# Fitting a minibinder to the sheet of an ester cyclase

The surface this binder covered was mostly beta sheet, on an ester cyclase from Actinomycetes. Aromatic and small hydrophobic side chains filled the middle of the patch, with polar groups, a loop and a stretch of helix around the rim.

Target sequence: MTKEDDLKTTYLSYIEAINLRQFDRMSEFAHDRLTFNGESVTREDYVATMRGHMDAVKDFVWKLEDLVIQGDHVAARLTDTGTPVKTWLGIEPTGAEVEFTEYAFYHFRDGRFEHMWYLLDALTIEDQLKTHV

Starting binder, 93 residues: NRKVERGRREAIRKHRRLKELAPYANTYYLQLVLEMAEHSYKQVDKTYKRIKALGEPDPKLEAKFLKLVVAFVSFAEEIIKLAEEAKRKAEAS

Here is the predicted structure of the unmutated complex.
Amino acid sequence: MTKEDDLKTTYLSYIEAINLRQFDRMSEFAHDRLTFNGESVTREDYVATMRGHMDAVKDFVWKLEDLVIQGDHVAARLTDTGTPVKTWLGIEPTGAEVEFTEYAFYHFRDGRFEHMWYLLDALTIEDQLKTHV
Amino acid sequence: NRKVERGRREAIRKHRRLKELAPYANTYYLQLVLEMAEHSYKQVDKTYKRIKALGEPDPKLEAKFLKLVVAFVSFAEEIIKLAEEAKRKAEAS
């Protein structure tokens, strides 16, 4: 298997682990210190942030739509869905479901990522949360 | 406000460099990450315009802006490294 095939397998396992809320497995995927949207954090800080999102949006699901690997870099496009039940991203819950695109990019070293960036489609999220059903 | 203006200038400088390098994005990976960088910059720009339009200080909005700048600039720096390598390869052939 190539290094890119190994990285693909690792990334797919990471997405599955997140969707199953297996946060105790994050040492398999991330270094103990990493950058997260340009900020230096510990893996524990990263996990706490992820737990916070899942607490606010308990039914949150990442659906991988596109995955591109070049060397040690991974680029992913996801469709994320869920219904916030607490203040999330500074917005009060309205009962509305969100469905939006996330872009996520990673730089791996020794099979674990040490740099990651993500972008949520904030305009779509804001618009959907203002809509009453 | 001085931090906001400094952040905006840095974001503009990185965005300009990315646009200069865009013609060298010859892989789908580079095209995808440049697309993300453009969306990230648009959020920086939109948030800056909200701050200016407000007419009074809003520390929460300013903190949000500065986080967006850090995210965009750090991402842009990574893409610039990759795109500069692509440019060097194109010019060497």

Every structure and every verdict on binding here came from computation, not measurement.

In the starting model, the binder's second helix lay across target V68, A75, Y103, F105 and L119, while its third helix met target N37, G38, H73 and W117. Each mutant was made from the best design so far, the incumbent, and compared with it.

## 1. L32M

Binder L32, in the second helix, rested against target A75 and Y103. After L32M, predicted binding remained comparable, and the starting design stayed the incumbent.

Methionine kept both neighbors and also reached target V68, A76 and R77, while binder R50 lost its salt bridge to target E126. Touching more of the sheet brought no net benefit.

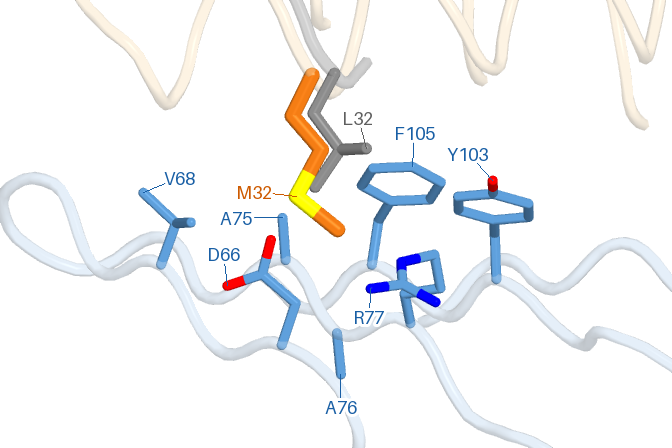
L32M, with the old side chain in gray, the new one in orange, and target residues including A75, R77 and Y103 in blue. The close-ups each come from a single predicted structure, whose polar contacts are dashed; the description keeps to bonds found in a majority of the models.

## 2. L32E

The same leucine over target A75 and Y103 became a negatively charged glutamate. Following L32E, the modelled complex showed essentially unchanged binding, so leucine stayed.

Glutamate gave up those hydrophobic contacts and sat near the like charge of target D66. Both changes would normally be unfavorable, so the contacts did not explain the tolerance.

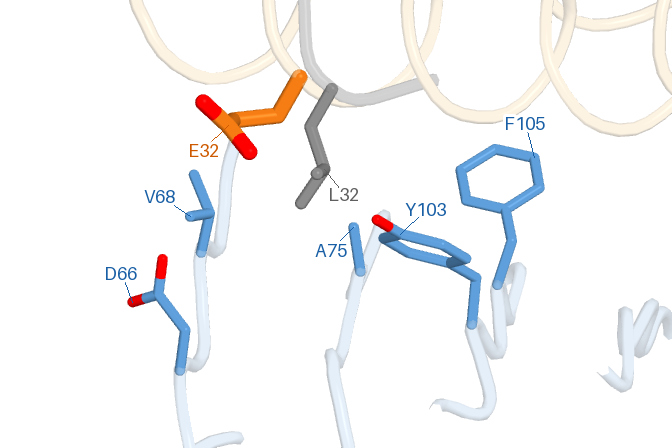
L32E beside target D66, V68, A75 and Y103.

## 3. Y28R/M36L/A71V

Binder Y28 hydrogen-bonded to target D66 and touched V68. Binder M36 lay among target Y103, F105, W117 and Y118, and binder A71 met target N37. Carrying Y28R/M36L/A71V, the binder formed a predicted interaction that matched the incumbent's, and the set was dropped.

Arginine made a salt bridge with target D66, and valine stayed against target N37. Leucine touched target Y103, A104 and F105 but no longer reached W117 or Y118. Gains and losses may have cancelled.

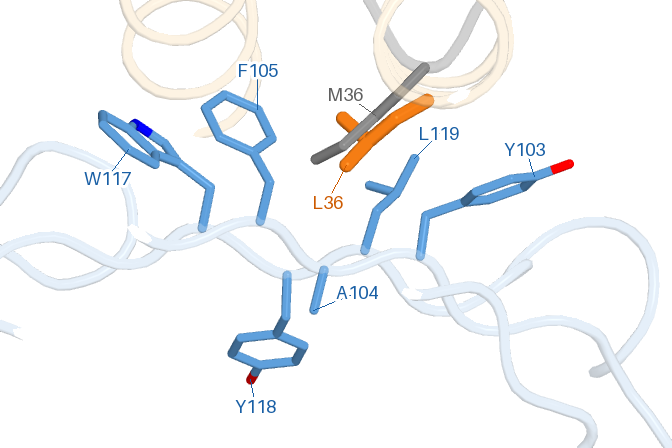
M36L among target Y103, A104, F105 and W117.

## 4. V33L/R50K/K67L

Binder V33 touched target F105, while binder R50 and K67 formed salt bridges with target E126 and E39, respectively. After V33L/R50K/K67L, the binder's expected affinity was on par with the incumbent's, and none of the substitutions was kept.

The new L33 still met target F105, but both salt bridges disappeared. These charge pairs may have contributed little, as is common where water competes for them.

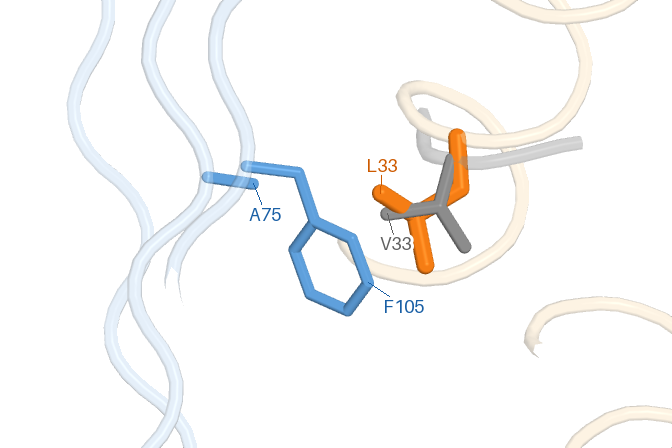
V33L next to target A75 and F105.

## 5. E10K

Binder E10, in the first helix, had no lasting contact with the target. The E10K mutant's computed affinity probably stayed level with the incumbent's, and glutamate was retained.

Lysine found no partner on the target either, so the charge reversal was presumably too remote to matter.

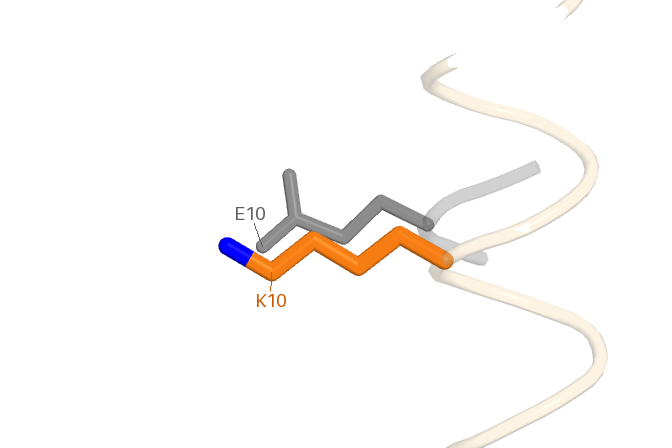
E10K, with no target residue near enough to be drawn.

## 6. L32R

A positive charge replaced binder L32, the neighbor of target A75 and Y103. Predicted binding after L32R remained comparable, leaving the incumbent in place.

Arginine leaned on target V68 instead, and hydrogen bonds from binder Y28 and E35 were lost. With methionine, glutamate and arginine all tolerated, position 32 appeared to ask little of its side chain.

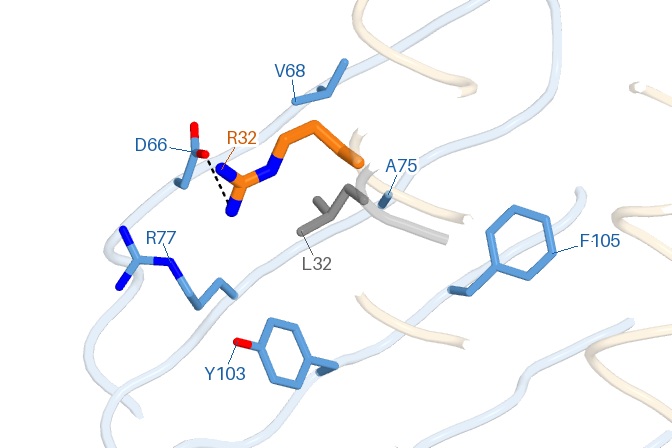
L32R near target D66, V68, A75 and R77.

## 7. R50G

Binder R50, in the second helix, paired with target E126, and glycine removed that side chain entirely. Following R50G, the complex showed about the same predicted binding, and arginine stayed.

Glycine made no stable contact with the target. This substitution, made alone, strengthened the inference that the salt bridge was dispensable.

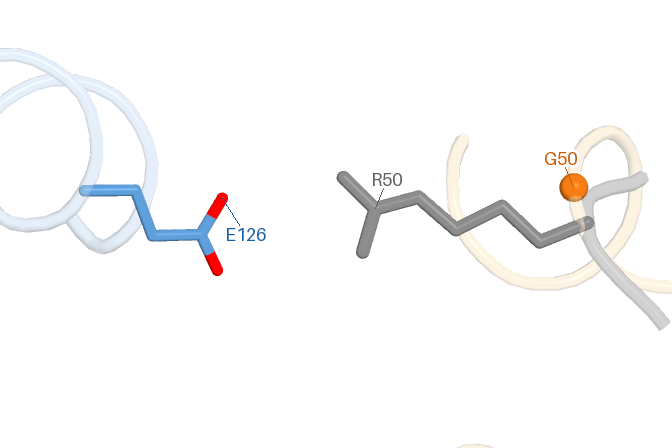
R50G opposite target E126.

## 8. E78R

Binder E78, in the third helix, hydrogen-bonded to target H73 and lay against W117. With E78R, the modelled interaction was about as strong as the incumbent's, and the substitution was not adopted.

Arginine stretched along target F105 and W117 and hydrogen-bonded to H107. The site seemed to accept either charge, perhaps because each side chain could find a histidine partner.

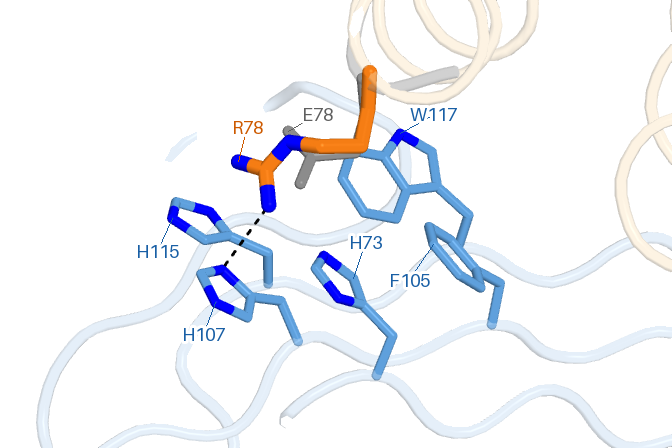
E78R among target H73, F105, H107 and W117.

## 9. M36H

Binder M36 sat in the middle of the interface, touching target Y103, F105, W117 and Y118. After M36H, the binder showed a predicted gain in affinity and became the new incumbent.

Histidine touched only target Y103 and F105, and binder Y28 and E35 lost their hydrogen bonds to the target. A flat ring may have suited these aromatic surroundings, but the contacts alone did not account for the gain.

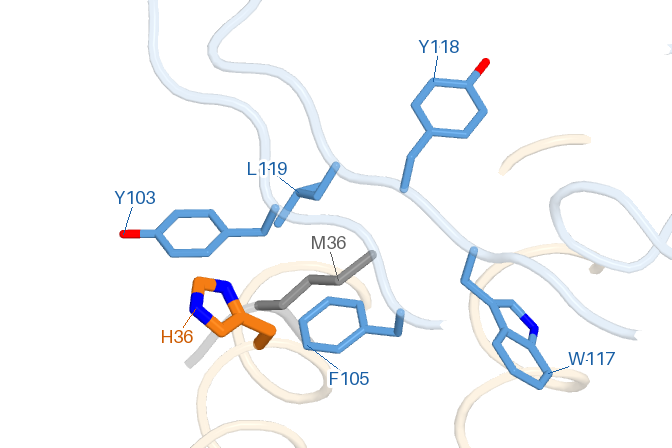
M36H facing target Y103, F105, W117 and Y118.

## 10. F75L

Binder F75, in the third helix, pressed its ring against target F105 and W117. The F75L mutant's predicted affinity rose far above the incumbent's, and the substitution was carried forward with M36H.

Leucine kept both partners with less bulk. Elsewhere, binder Y28 regained its hydrogen bond to target D66 and binder Y29 met target F105, while binder T27 left target Q70 and binder H36 left target F105. The smaller side chain may have let the helices settle more comfortably on the sheet.

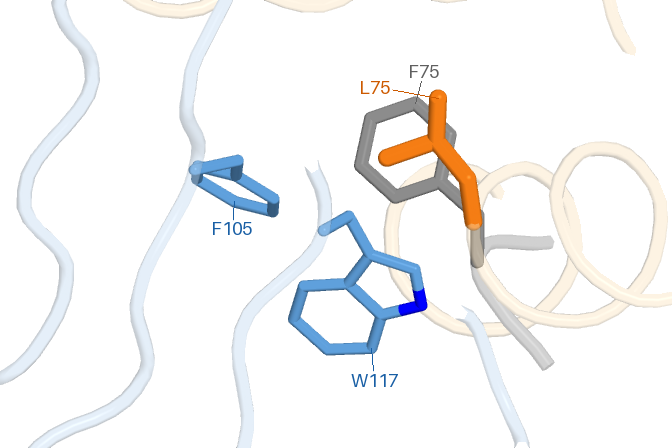
F75L against target F105 and W117.

## 11. H39Q

Binder H39, in the second helix, lay beside target Y103. Computed binding after H39Q remained comparable, so the M36H/F75L design stayed the incumbent.

Glutamine held the same contact, and a salt bridge appeared between binder K64 and target E126. Either polar side chain seemed adequate next to the tyrosine.

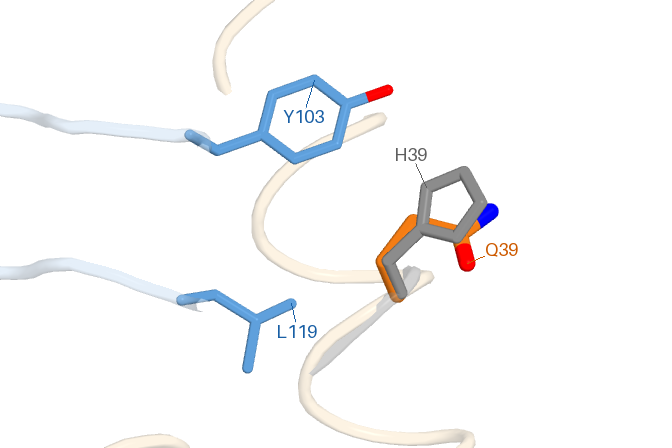
H39Q beside target Y103 and L119.

## 12. V33F

Binder V33, a small branched residue touching target F105, became phenylalanine. Following V33F, the complex showed severely impaired binding in the prediction, and valine was kept.

The new ring still touched target F105, but binder H36, a helical turn away, lost its hold on target W117, Y118 and L119. Leucine had been tolerated here alongside other substitutions, so the likely problem was a larger, rigid ring disturbing how the helix sat.

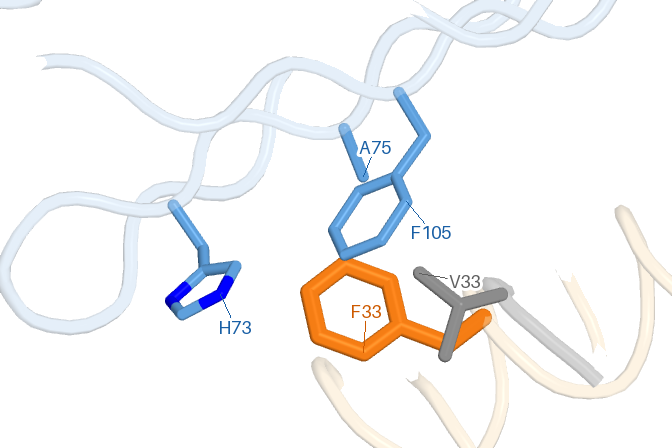
V33F near target H73, A75 and F105.

## 13. Y28A/Y29L/H39Q

Binder Y28 hydrogen-bonded to target D66 and touched V68. Binder Y29 lay among target V68, Q70, H73, A75 and F105, and binder H39 met target Y103. Carrying Y28A/Y29L/H39Q, the binder formed a stronger predicted interaction than the incumbent, and all three substitutions were adopted.

Alanine kept only target V68, while leucine and glutamine preserved their predecessors' partners. Binder T27 recovered its hydrogen bond to target Q70, and binder L32 reached target A76. Since H39Q alone had been neutral, trimming the tyrosines plausibly helped this end of the helix fit, though no single substitution could be credited.

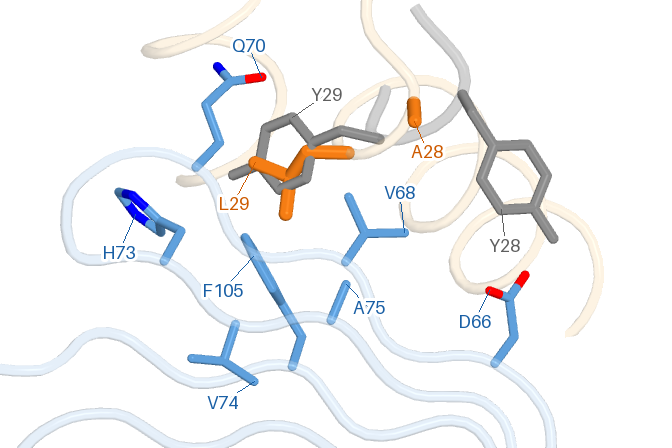
Y29L and Y28A beside target D66, V68, Q70, H73 and F105.

## 14. S74D

Binder S74, in the third helix, hydrogen-bonded to target W117 and to the backbone of target G38. After S74D, expected affinity was on par with the incumbent's, and serine stayed.

Aspartate kept a hydrogen bond to target W117 and simply rested against G38. Both side chains offer an oxygen to the tryptophan's ring NH, which may have been enough.

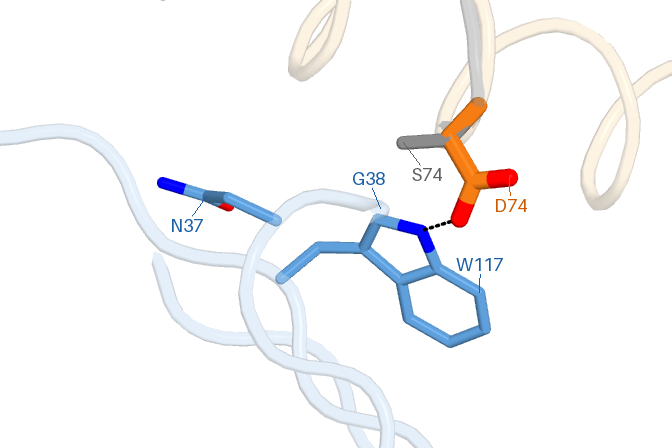
S74D next to target N37, G38 and W117.

## 15. H36M

Binder H36, by now touching target Y103, A104, W117, Y118 and L119, was returned to methionine. The H36M mutant's modelled affinity probably stayed level with the incumbent's, so histidine remained.

Methionine covered much the same patch, trading target L119 for F105. Histidine's earlier advantage did not show here, suggesting that it depended on the surrounding binder residues, several of which had since changed.

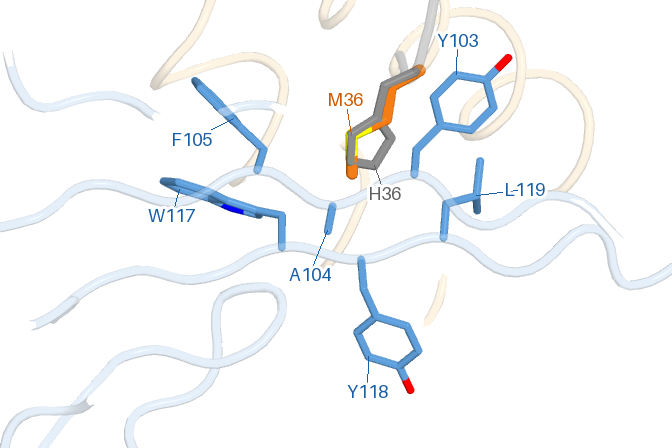
H36M among target Y103, F105, W117, Y118 and L119.

## 16. L29M

Binder L29 occupied the space bounded by target V68, Q70, H73, A75 and F105. Predicted binding after L29M remained comparable, and leucine was retained.

Methionine kept all those neighbors and added target I69 and V74. Leucine apparently filled the space well enough, and any extra contact may have been offset by the cost of ordering a more flexible chain.

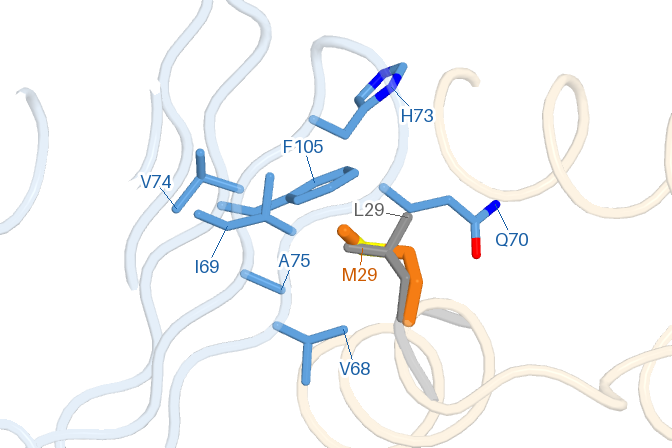
L29M surrounded by target V68, I69, Q70, H73, V74 and A75.

## 17. H36F

Binder H36, against target Y103, A104, W117, Y118 and L119, exchanged its polar ring for a nonpolar one. Following H36F, the computed complex showed essentially unchanged binding, and the incumbent stood.

Phenylalanine kept those contacts and added target F105, while binder S40 lost touch with target L119. In this background, covering the patch seemed to matter more than histidine's polarity.

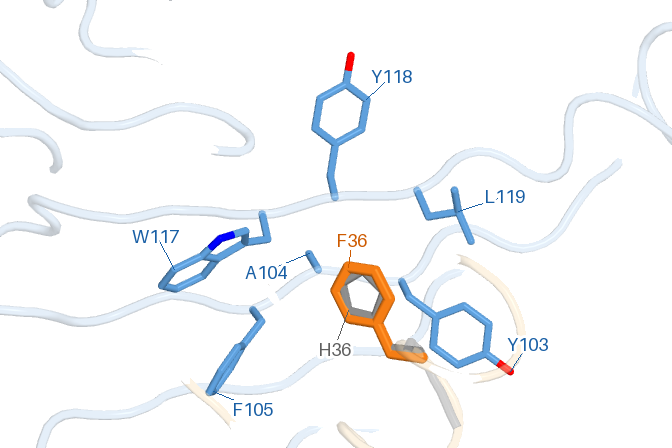
H36F facing target Y103, F105, W117, Y118 and L119.

## What this target wants from a binder

The best design carried Y28A/Y29L/M36H/H39Q/F75L. Its predicted binding was far better than that of the start, and its interface was modelled with confidence.

Final sequence: NRKVERGRREAIRKHRRLKELAPYANTALLQLVLEHAEQSYKQVDKTYKRIKALGEPDPKLEAKFLKLVVAFVSLAEEIIKLAEEAKRKAEAS

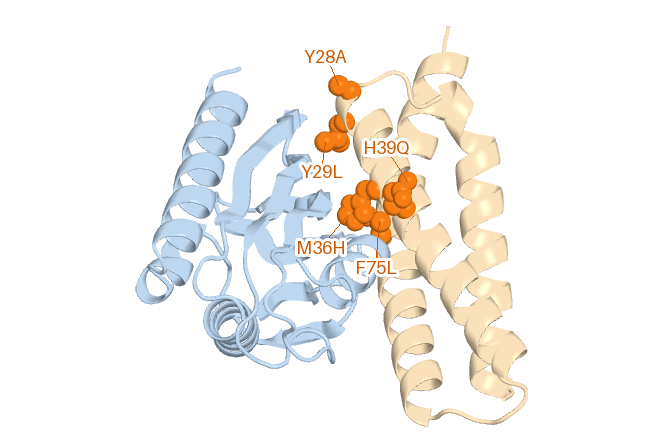
The whole final complex, with the target in pale blue, the binder in pale orange, and side chains that differ from the start as orange spheres.

The predictions favored covering the target's aromatic center, Y103, F105 and W117, without crowding it. The clearest preferences were beside target F105: leucine over phenylalanine at binder position 75, and valine over phenylalanine at 33. Binder position 36 had room for a ring, and histidine, methionine and phenylalanine served about equally in the best background. Near target V68, the favored combination included alanine at binder position 28 and leucine at 29, where methionine also fitted.

Around that core, the models accepted serine or aspartate at binder position 74 as a hydrogen-bond partner for target W117. Binder positions 32, 50 and 78 tolerated very different side chains, and neither salt bridges at the rim nor a longer reach reliably helped. Overall, the predictions favored compact aliphatic side chains at binder positions 29, 33 and 75, and avoiding bulky rings at 33 and 75 above all.